# Reading the interface between a minibinder and archaeal Gar1

The starting design is a 94-residue helical minibinder that lies against the strands and adjoining loops of archaeal Gar1, a protein of the H/ACA RNA-protein complex. All structures and binding effects described here are computed, not measured.

Target sequence: MQRLGRISNISPSGNAIVKAENPPKIGSEVVDENLVVIGKVFDIIGPVSAPYAVIKPTVKEPAKMVNKPVYLLLPKTKRSRRDNE

Starting binder sequence: PSDLEQLEELRRYLRALRARYLVAKRAGDDERIRELREELKETLRSSESRMWRKMYRDFFDEGRWGPLSPDVFDIMFLAVEEQIRLAREALARQ

The two are predicted to dock like this:
Amino acid sequence: MQRLGRISNISPSGNAIVKAENPPKIGSEVVDENLVVIGKVFDIIGPVSAPYAVIKPTVKEPAKMVNKPVYLLLPKTKRSRRDNE
Amino acid sequence: PSDLEQLEELRRYLRALRARYLVAKRAGDDERIRELREELKETLRSSESRMWRKMYRDFFDEGRWGPLSPDVFDIMFLAVEEQIRLAREALARQ
Repeated sequence: MQRLGRISNISPSGNAIVKAENPPKIGSEVVDENLVVIGKVFDIIGPVSAPYAVIKPTVKEPAKMVNKPVYLLLPKTKRSRRDNE
Repeated sequence: PSDLEQLEELRRYLRALRARYLVAKRAGDDERIRELREELKETLRSSESRMWRKMYRDFFDEGRWGPLSPDVFDIMFLAVEEQIRLAREALARQ
């Protein structure tokens, strides 16, 4: 699970805007800290070095997520857990 | 002018541009929307203001964006408001 960033606001189109700390791929599922899916990456706009992610929400009240951290699910990982076996 | 003054002028310009965009969008005037995008690009690129030229670099030279849309405007405003906040914080430390 990789941190995407904090939701800064809900756009006029009803999408959640995140200043991306880690650049996502369009279509990636976005989860909250409890691994509940809250939306998908719909678009990426702005500077290549500091892009904004536009998240199309799948929850009814996305405004409640403003200022909360959100995350990308990693497809797989080769983290230290495997190295410590 | 100061970075804050440049940014406040940029915010005013973008608000006026968005109003013109919304009129064109309601009319379905795609040609006008394309013209507004080119006006924005050239206005930012050719500005004597370093803060306006920075926005050009961020959104046209180095950035990714498509046609003008409500989300593009929203993100441009987020970028400007962040810079205004930083400029104000720098002044408060004086």

Binder helix 4 supplies most of the interface. Its Val72, Ile75 and Leu78 cover a largely hydrophobic patch made of target Ile17, Ile45 and Tyr52. Binder Asp71 and Asp74 form hydrogen bonds along a polar stretch from target Asn9 to Asn15, while binder Glu82 pairs with target Lys19. From helix 3, Asp58 and Phe59 rest against the target loop containing Gly46 and Pro47.

Every mutation is in the binder. Each variant is built on and compared with the baseline, meaning the best design so far.

## 1. Asp74 to Gln and Glu82 to Tyr

On helix 4, Asp74 hydrogen-bonds to target Asn9 and touches Ser11 and Pro12, while Glu82 forms a salt bridge with target Lys19. Checked in silico, the pair looks like a downgrade.

The variant has no reliably modelled position on the target. Losing the salt bridge is a plausible cost, but the two mutations cannot be judged separately.

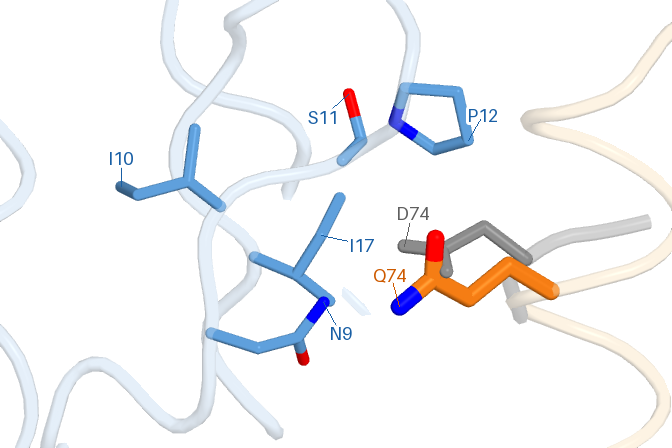
Asp74 to Gln near target Asn9, Ser11 and Pro12, with the old side chain gray, the new one orange and target residues blue. Each close-up shows one of several predicted models, with close polar atoms joined by dashes; the description keeps to bonds found in a majority of the models.

## 2. Trp65 to Ile and Ile75 to Tyr

Trp65, in a binder loop, grazes target Ile45. Ile75 on helix 4 sits against target Ile17, Ile45 and Tyr52. Once both mutations are introduced, the predicted interaction weakens sharply.

No dependable picture of the complex emerges. Position 75 is the likelier cause because it is so central, although this variant alone cannot establish that.

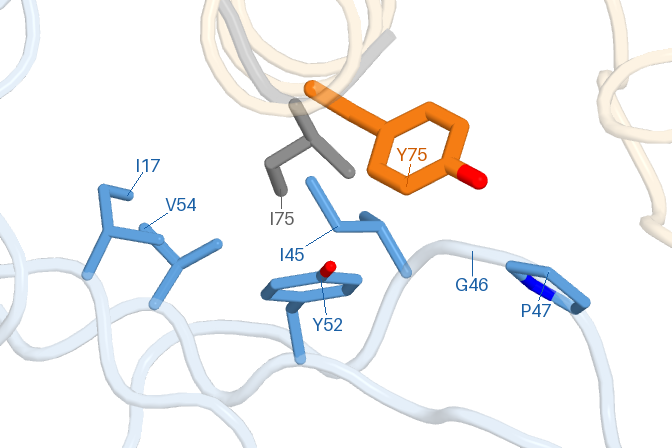
Ile75 to Tyr among target Ile17, Ile45, Pro47 and Tyr52.

## 3. Ile75 to Tyr

Here Ile75, facing target Ile17, Ile45 and Tyr52, changes by itself. In this binder, the mutation greatly reduces predicted binding.

The new contacts are uncertain, but tyrosine alone is enough for a large loss. Its bulky ring and polar hydroxyl probably fit poorly between the helix and the hydrophobic patch.

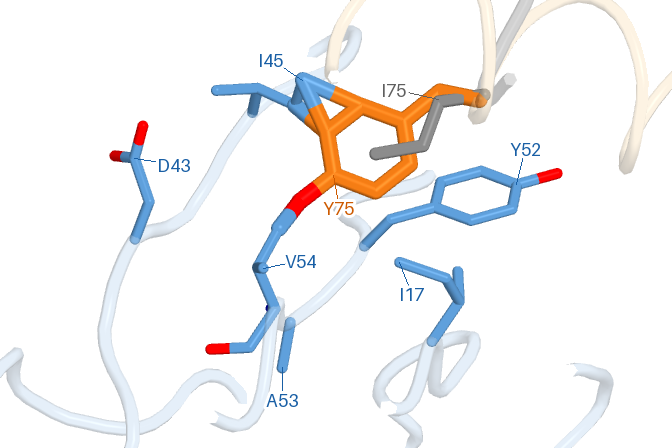
Ile75 to Tyr with target Ile17, Ile45, Tyr52 and Val54.

## 4. Glu62 to Phe and Gly63 to Ala

In the binder loop, Glu62 brushes target Pro47 and Val48, and Gly63 has no lasting contact. By computation, this variant looks like a step down.

It cannot be placed with confidence, and such sparse original contacts do not explain the loss. Glycine permits backbone angles that other residues disfavor, so loop shape may matter.

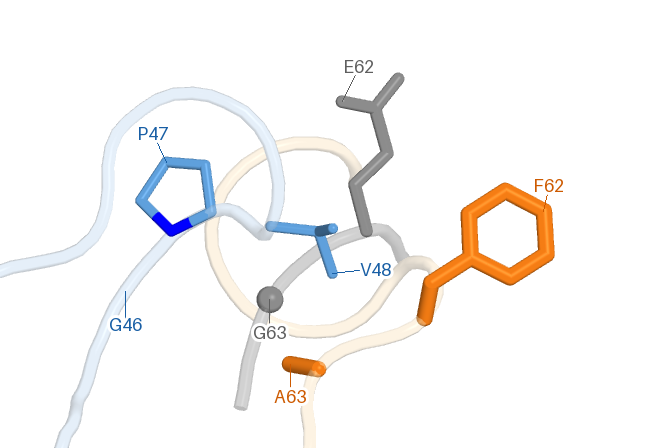
Glu62 to Phe and Gly63 to Ala beside target Gly46, Pro47 and Val48.

## 5. Asp71 to Thr and Asp74 to Tyr

Asp71 hydrogen-bonds to target Ser11, Ser13 and Asn15, and Asp74, a helical turn away, to target Asn9. With both replaced, the modelled interaction weakens.

The bound arrangement is unresolved. Aspartate readily accepts hydrogen bonds from serine and asparagine, so removing both carboxylates probably disrupts this network.

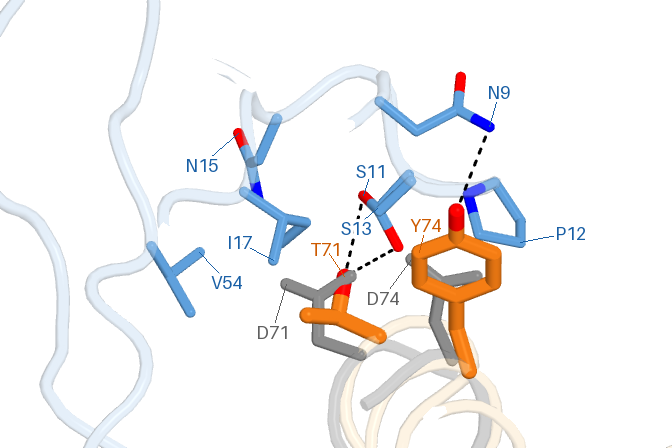
Asp71 to Thr and Asp74 to Tyr facing target Asn9, Ser11, Ser13 and Asn15.

## 6. Phe59 to His

Phe59 on helix 3 lies against target Gly46. In this binder, histidine is predicted to reduce binding.

There is no trustworthy model of its contacts. Glycine leaves the target backbone open to a flat ring, and the smaller, more polar histidine may cover it less well.

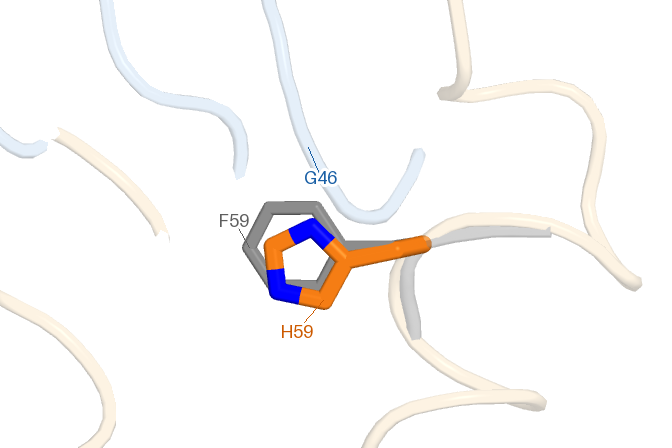
Phe59 to His near target Gly46, with the variant laid onto the baseline's pose.

## 7. Phe59 to Gln

The same ring over target Gly46 now becomes a flexible amide. Tested in silico, the change looks like a downgrade.

Again the binder's placement is uncertain. Two polar replacements both falling short suggest that this spot prefers a hydrophobic side chain.

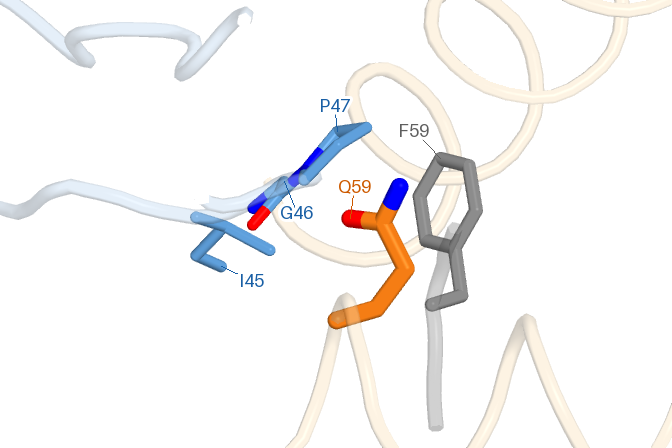
Phe59 to Gln beside target Ile45, Gly46 and Pro47.

## 8. Arg64 to Ser and Asp71 to Thr

Binder loop residue Arg64 lightly touches target Ile44, Ile45, Gly46 and Val48, while Asp71 bonds to target Ser11, Ser13 and Asn15. Once these mutations are made, the computed interaction weakens.

No clear binding mode is found. Both variants containing Thr71 lose ground, which points toward a role for the aspartate, but neither isolates it.

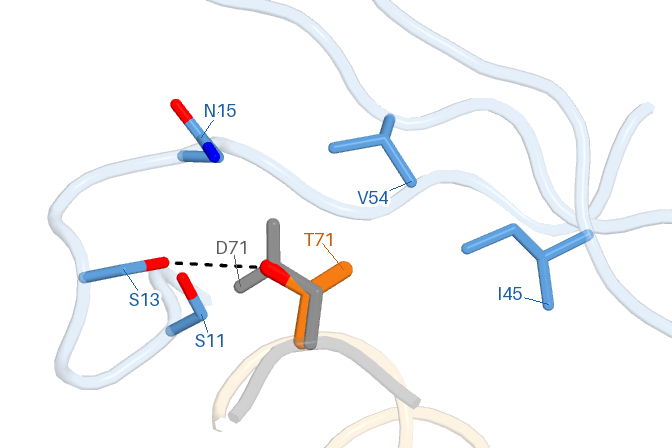
Asp71 to Thr near target Ser11, Ser13 and Asn15.

## 9. Asp58 to Glu

Asp58 on helix 3 rests on target Pro47. In this binder, lengthening it by one methylene leaves predicted binding about the same, and the starting design remains the baseline.

Glu58 still meets that proline, and binder Pro70 gains closer contact with target Pro12. Keeping both charge and contact probably explains the tolerance.

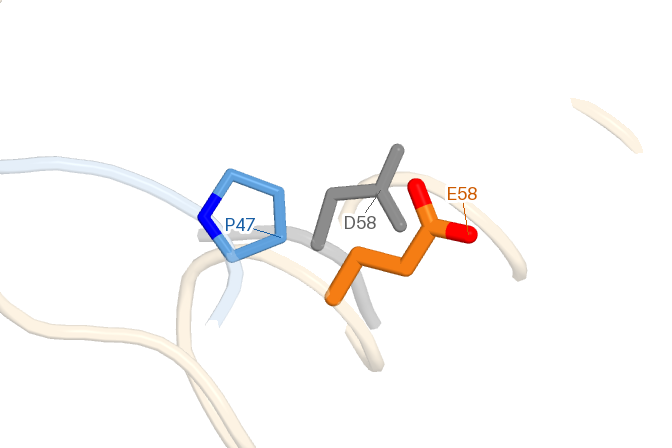
Asp58 to Glu next to target Pro47.

## 10. Glu62 to Tyr and Gly63 to Tyr

Glu62 only skims target Pro47 and Val48, and Gly63 has no consistent partner. Checked computationally, the double tyrosine looks like a poorer binder.

Its contacts cannot be assigned reliably. As in variant 4, an aromatic residue enters the loop and glycine leaves, and either change could disturb its shape.

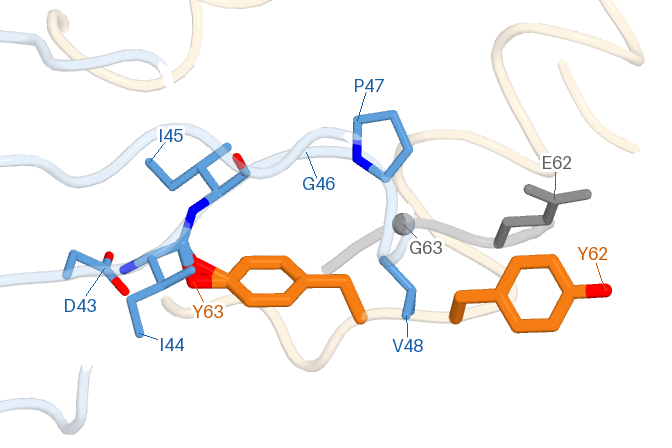
Glu62 to Tyr and Gly63 to Tyr alongside target Asp43 through Val48.

## 11. Pro70 to Asp and Ile75 to Ala

Pro70, early in helix 4, makes glancing contact with target Pro12 and Ser13. Ile75 presses against target Ile17, Ile45 and Tyr52. Once both mutations are introduced, the predicted interaction strengthens greatly, and this variant becomes the baseline.

Asp70 rests on target Pro12 and hydrogen-bonds to both the backbone and side chain of Ser13. Ala75 retains contact with target Ile45 and Tyr52. Elsewhere, binder Phe59 reaches target Tyr52, and Asp71 settles against target Asn15 and Ile17 while giving up its bond to Ser13. Binder Asp74 loses contact with target Pro12.

The smaller alanine may let the helix seat better while the new aspartate secures the polar loop. Neither mutation is tested alone, so the credit belongs to the pair.

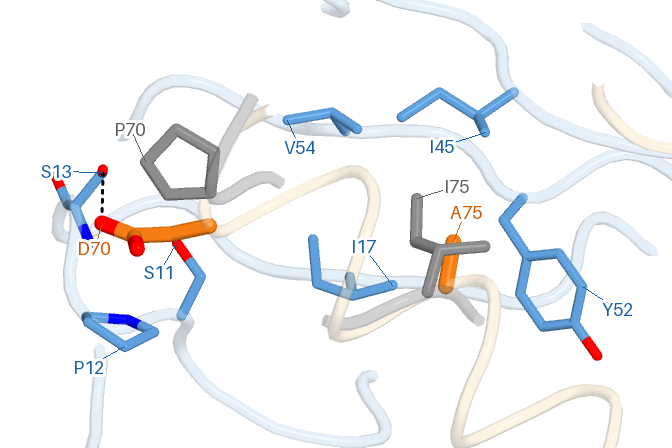
Pro70 to Asp and Ile75 to Ala with target Pro12, Ser13, Ile17, Ile45 and Tyr52.

## 12. Ala79 to Trp

Ala79 on helix 4 touches target Tyr52 and hydrogen-bonds to it through the binder backbone. In this binder, tryptophan boosts predicted binding and is carried forward.

Trp79 keeps both interactions and also reaches target Pro47. Its broad ring probably buries surface that alanine leaves exposed, and proline is a common partner for aromatic rings.

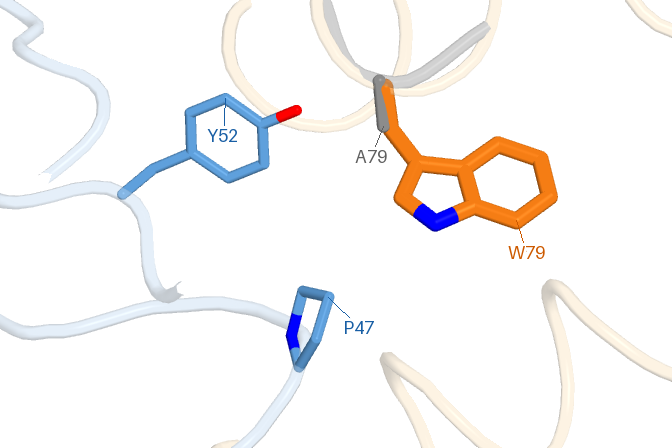
Ala79 to Trp beside target Pro47 and Tyr52.

## 13. Trp65 to Ala

In the current baseline, loop residue Trp65 has no persistent contact with the target. Checked in silico, alanine looks like an upgrade, and it joins the baseline.

Ala65 only grazes target Ile45, too little to explain the gain. Removing the bulky ring may help the binder loop settle.

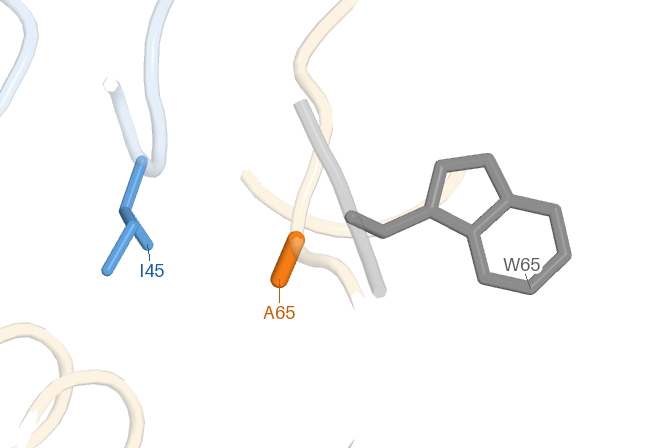
Trp65 to Ala near target Ile45.

## 14. Asp58 to Val and Glu82 to Phe

Asp58 contacts target Pro47, and Glu82 pairs with target Lys19. Once both acids become hydrophobic residues, the modelled interaction weakens severely, so the baseline stands.

The complex is too uncertain to yield contacts. Phenylalanine cannot form the salt bridge, which echoes variant 1, but valine's low helix propensity could also contribute.

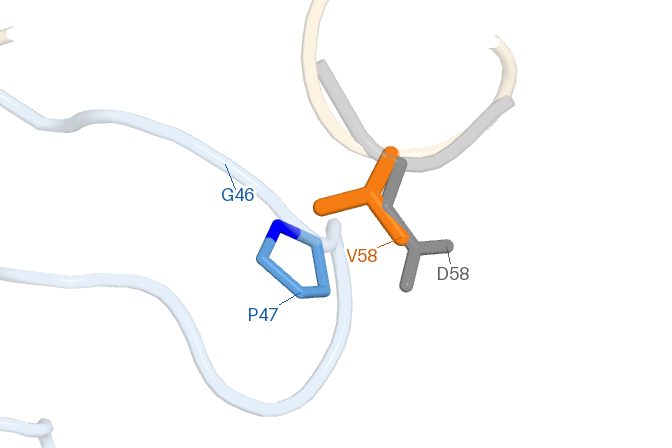
Asp58 to Val near target Gly46 and Pro47, with the variant laid onto the baseline's pose.

## 15. Phe59 to Arg and Asp71 to Glu

Phe59 now covers target Ile45 and Gly46. Asp71 hydrogen-bonds to target Ser11 and Asn15 and fits against Asn15, Ile17 and Val54. In this binder, the two mutations sharply reduce computed binding.

No convincing bound arrangement results. Arginine puts charge where polar residues have already fared poorly, and glutamate may be too long for the aspartate's niche. Their separate effects are unknown.

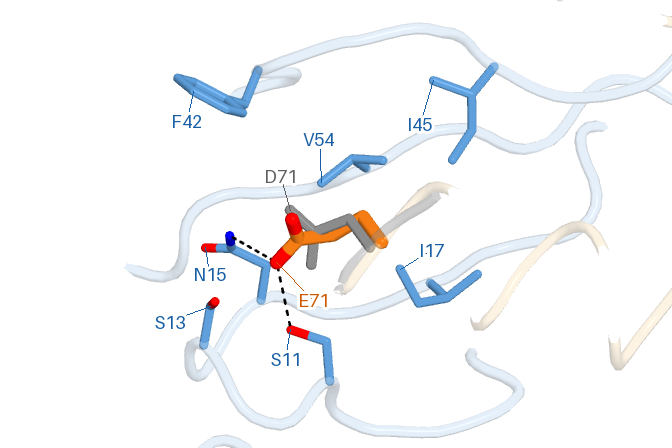
Asp71 to Glu among target Ser11, Asn15, Ile17 and Val54.

## 16. Glu62 to Met

Loop residue Glu62 makes only slight contact with target Val48. Checked in silico, methionine looks like a wash and is not kept.

Met62 touches the same valine just as lightly. The charge therefore seems dispensable, hinting that the losses in variants 4 and 10 stem from aromatic bulk or from replacing Gly63.

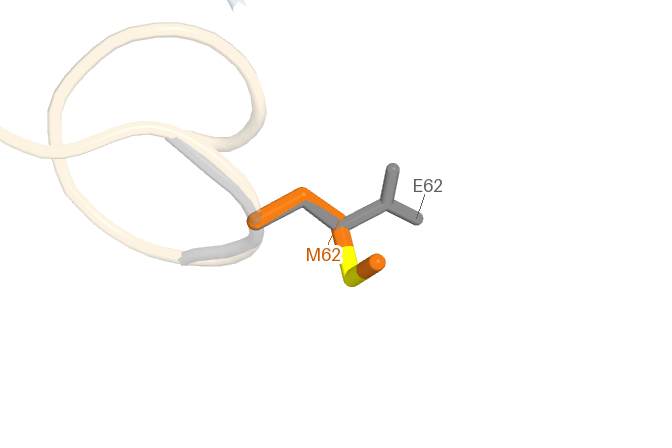
Glu62 to Met, with no target residue close enough to be drawn.

## The best design and what Gar1 wants from a binder

The best design is variant 13, which carries Trp65 to Ala, Pro70 to Asp, Ile75 to Ala and Ala79 to Trp. It is predicted to bind far better than the start. Its interface is confidently modelled and includes a hydrogen bond between the backbones of binder Arg64 and target Gly46.

Final binder sequence: PSDLEQLEELRRYLRALRARYLVAKRAGDDERIRELREELKETLRSSESRMWRKMYRDFFDEGRAGPLSDDVFDAMFLWVEEQIRLAREALARQ

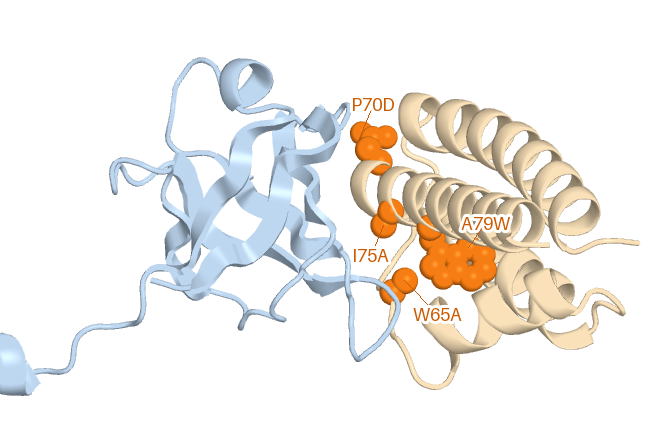
The whole final complex, with the target pale blue, the binder pale orange and side chains that differ from the start as orange spheres.

The predictions favor a helix whose hydrophobic side chains are sized to the surface around target Ile17, Ile45 and Tyr52. Binder Val72 and Leu78 flank a small Ala75, favored together with Asp70, while a large aromatic residue at 79 spans target Tyr52 and Pro47. From the neighboring helix, a hydrophobic ring at binder position 59 covers target Ile45 and Gly46.

Around this core, the favored design is acidic. Short carboxylates at binder positions 70, 71 and 74 meet target Ser13, Ser11, Asn15 and Asn9, and Glu82 pairs with target Lys19, although the evidence for each comes from paired mutations. Binder position 58 accepts either acid beside target Pro47. In the binder loop, alanine is preferred to tryptophan at 65, and position 62 tolerates methionine.

The predictions argue against tyrosine at binder position 75 and polar residues at 59. More tentatively, they disfavor stripping away the interface acids, or adding aromatic bulk to the binder loop while replacing Gly63.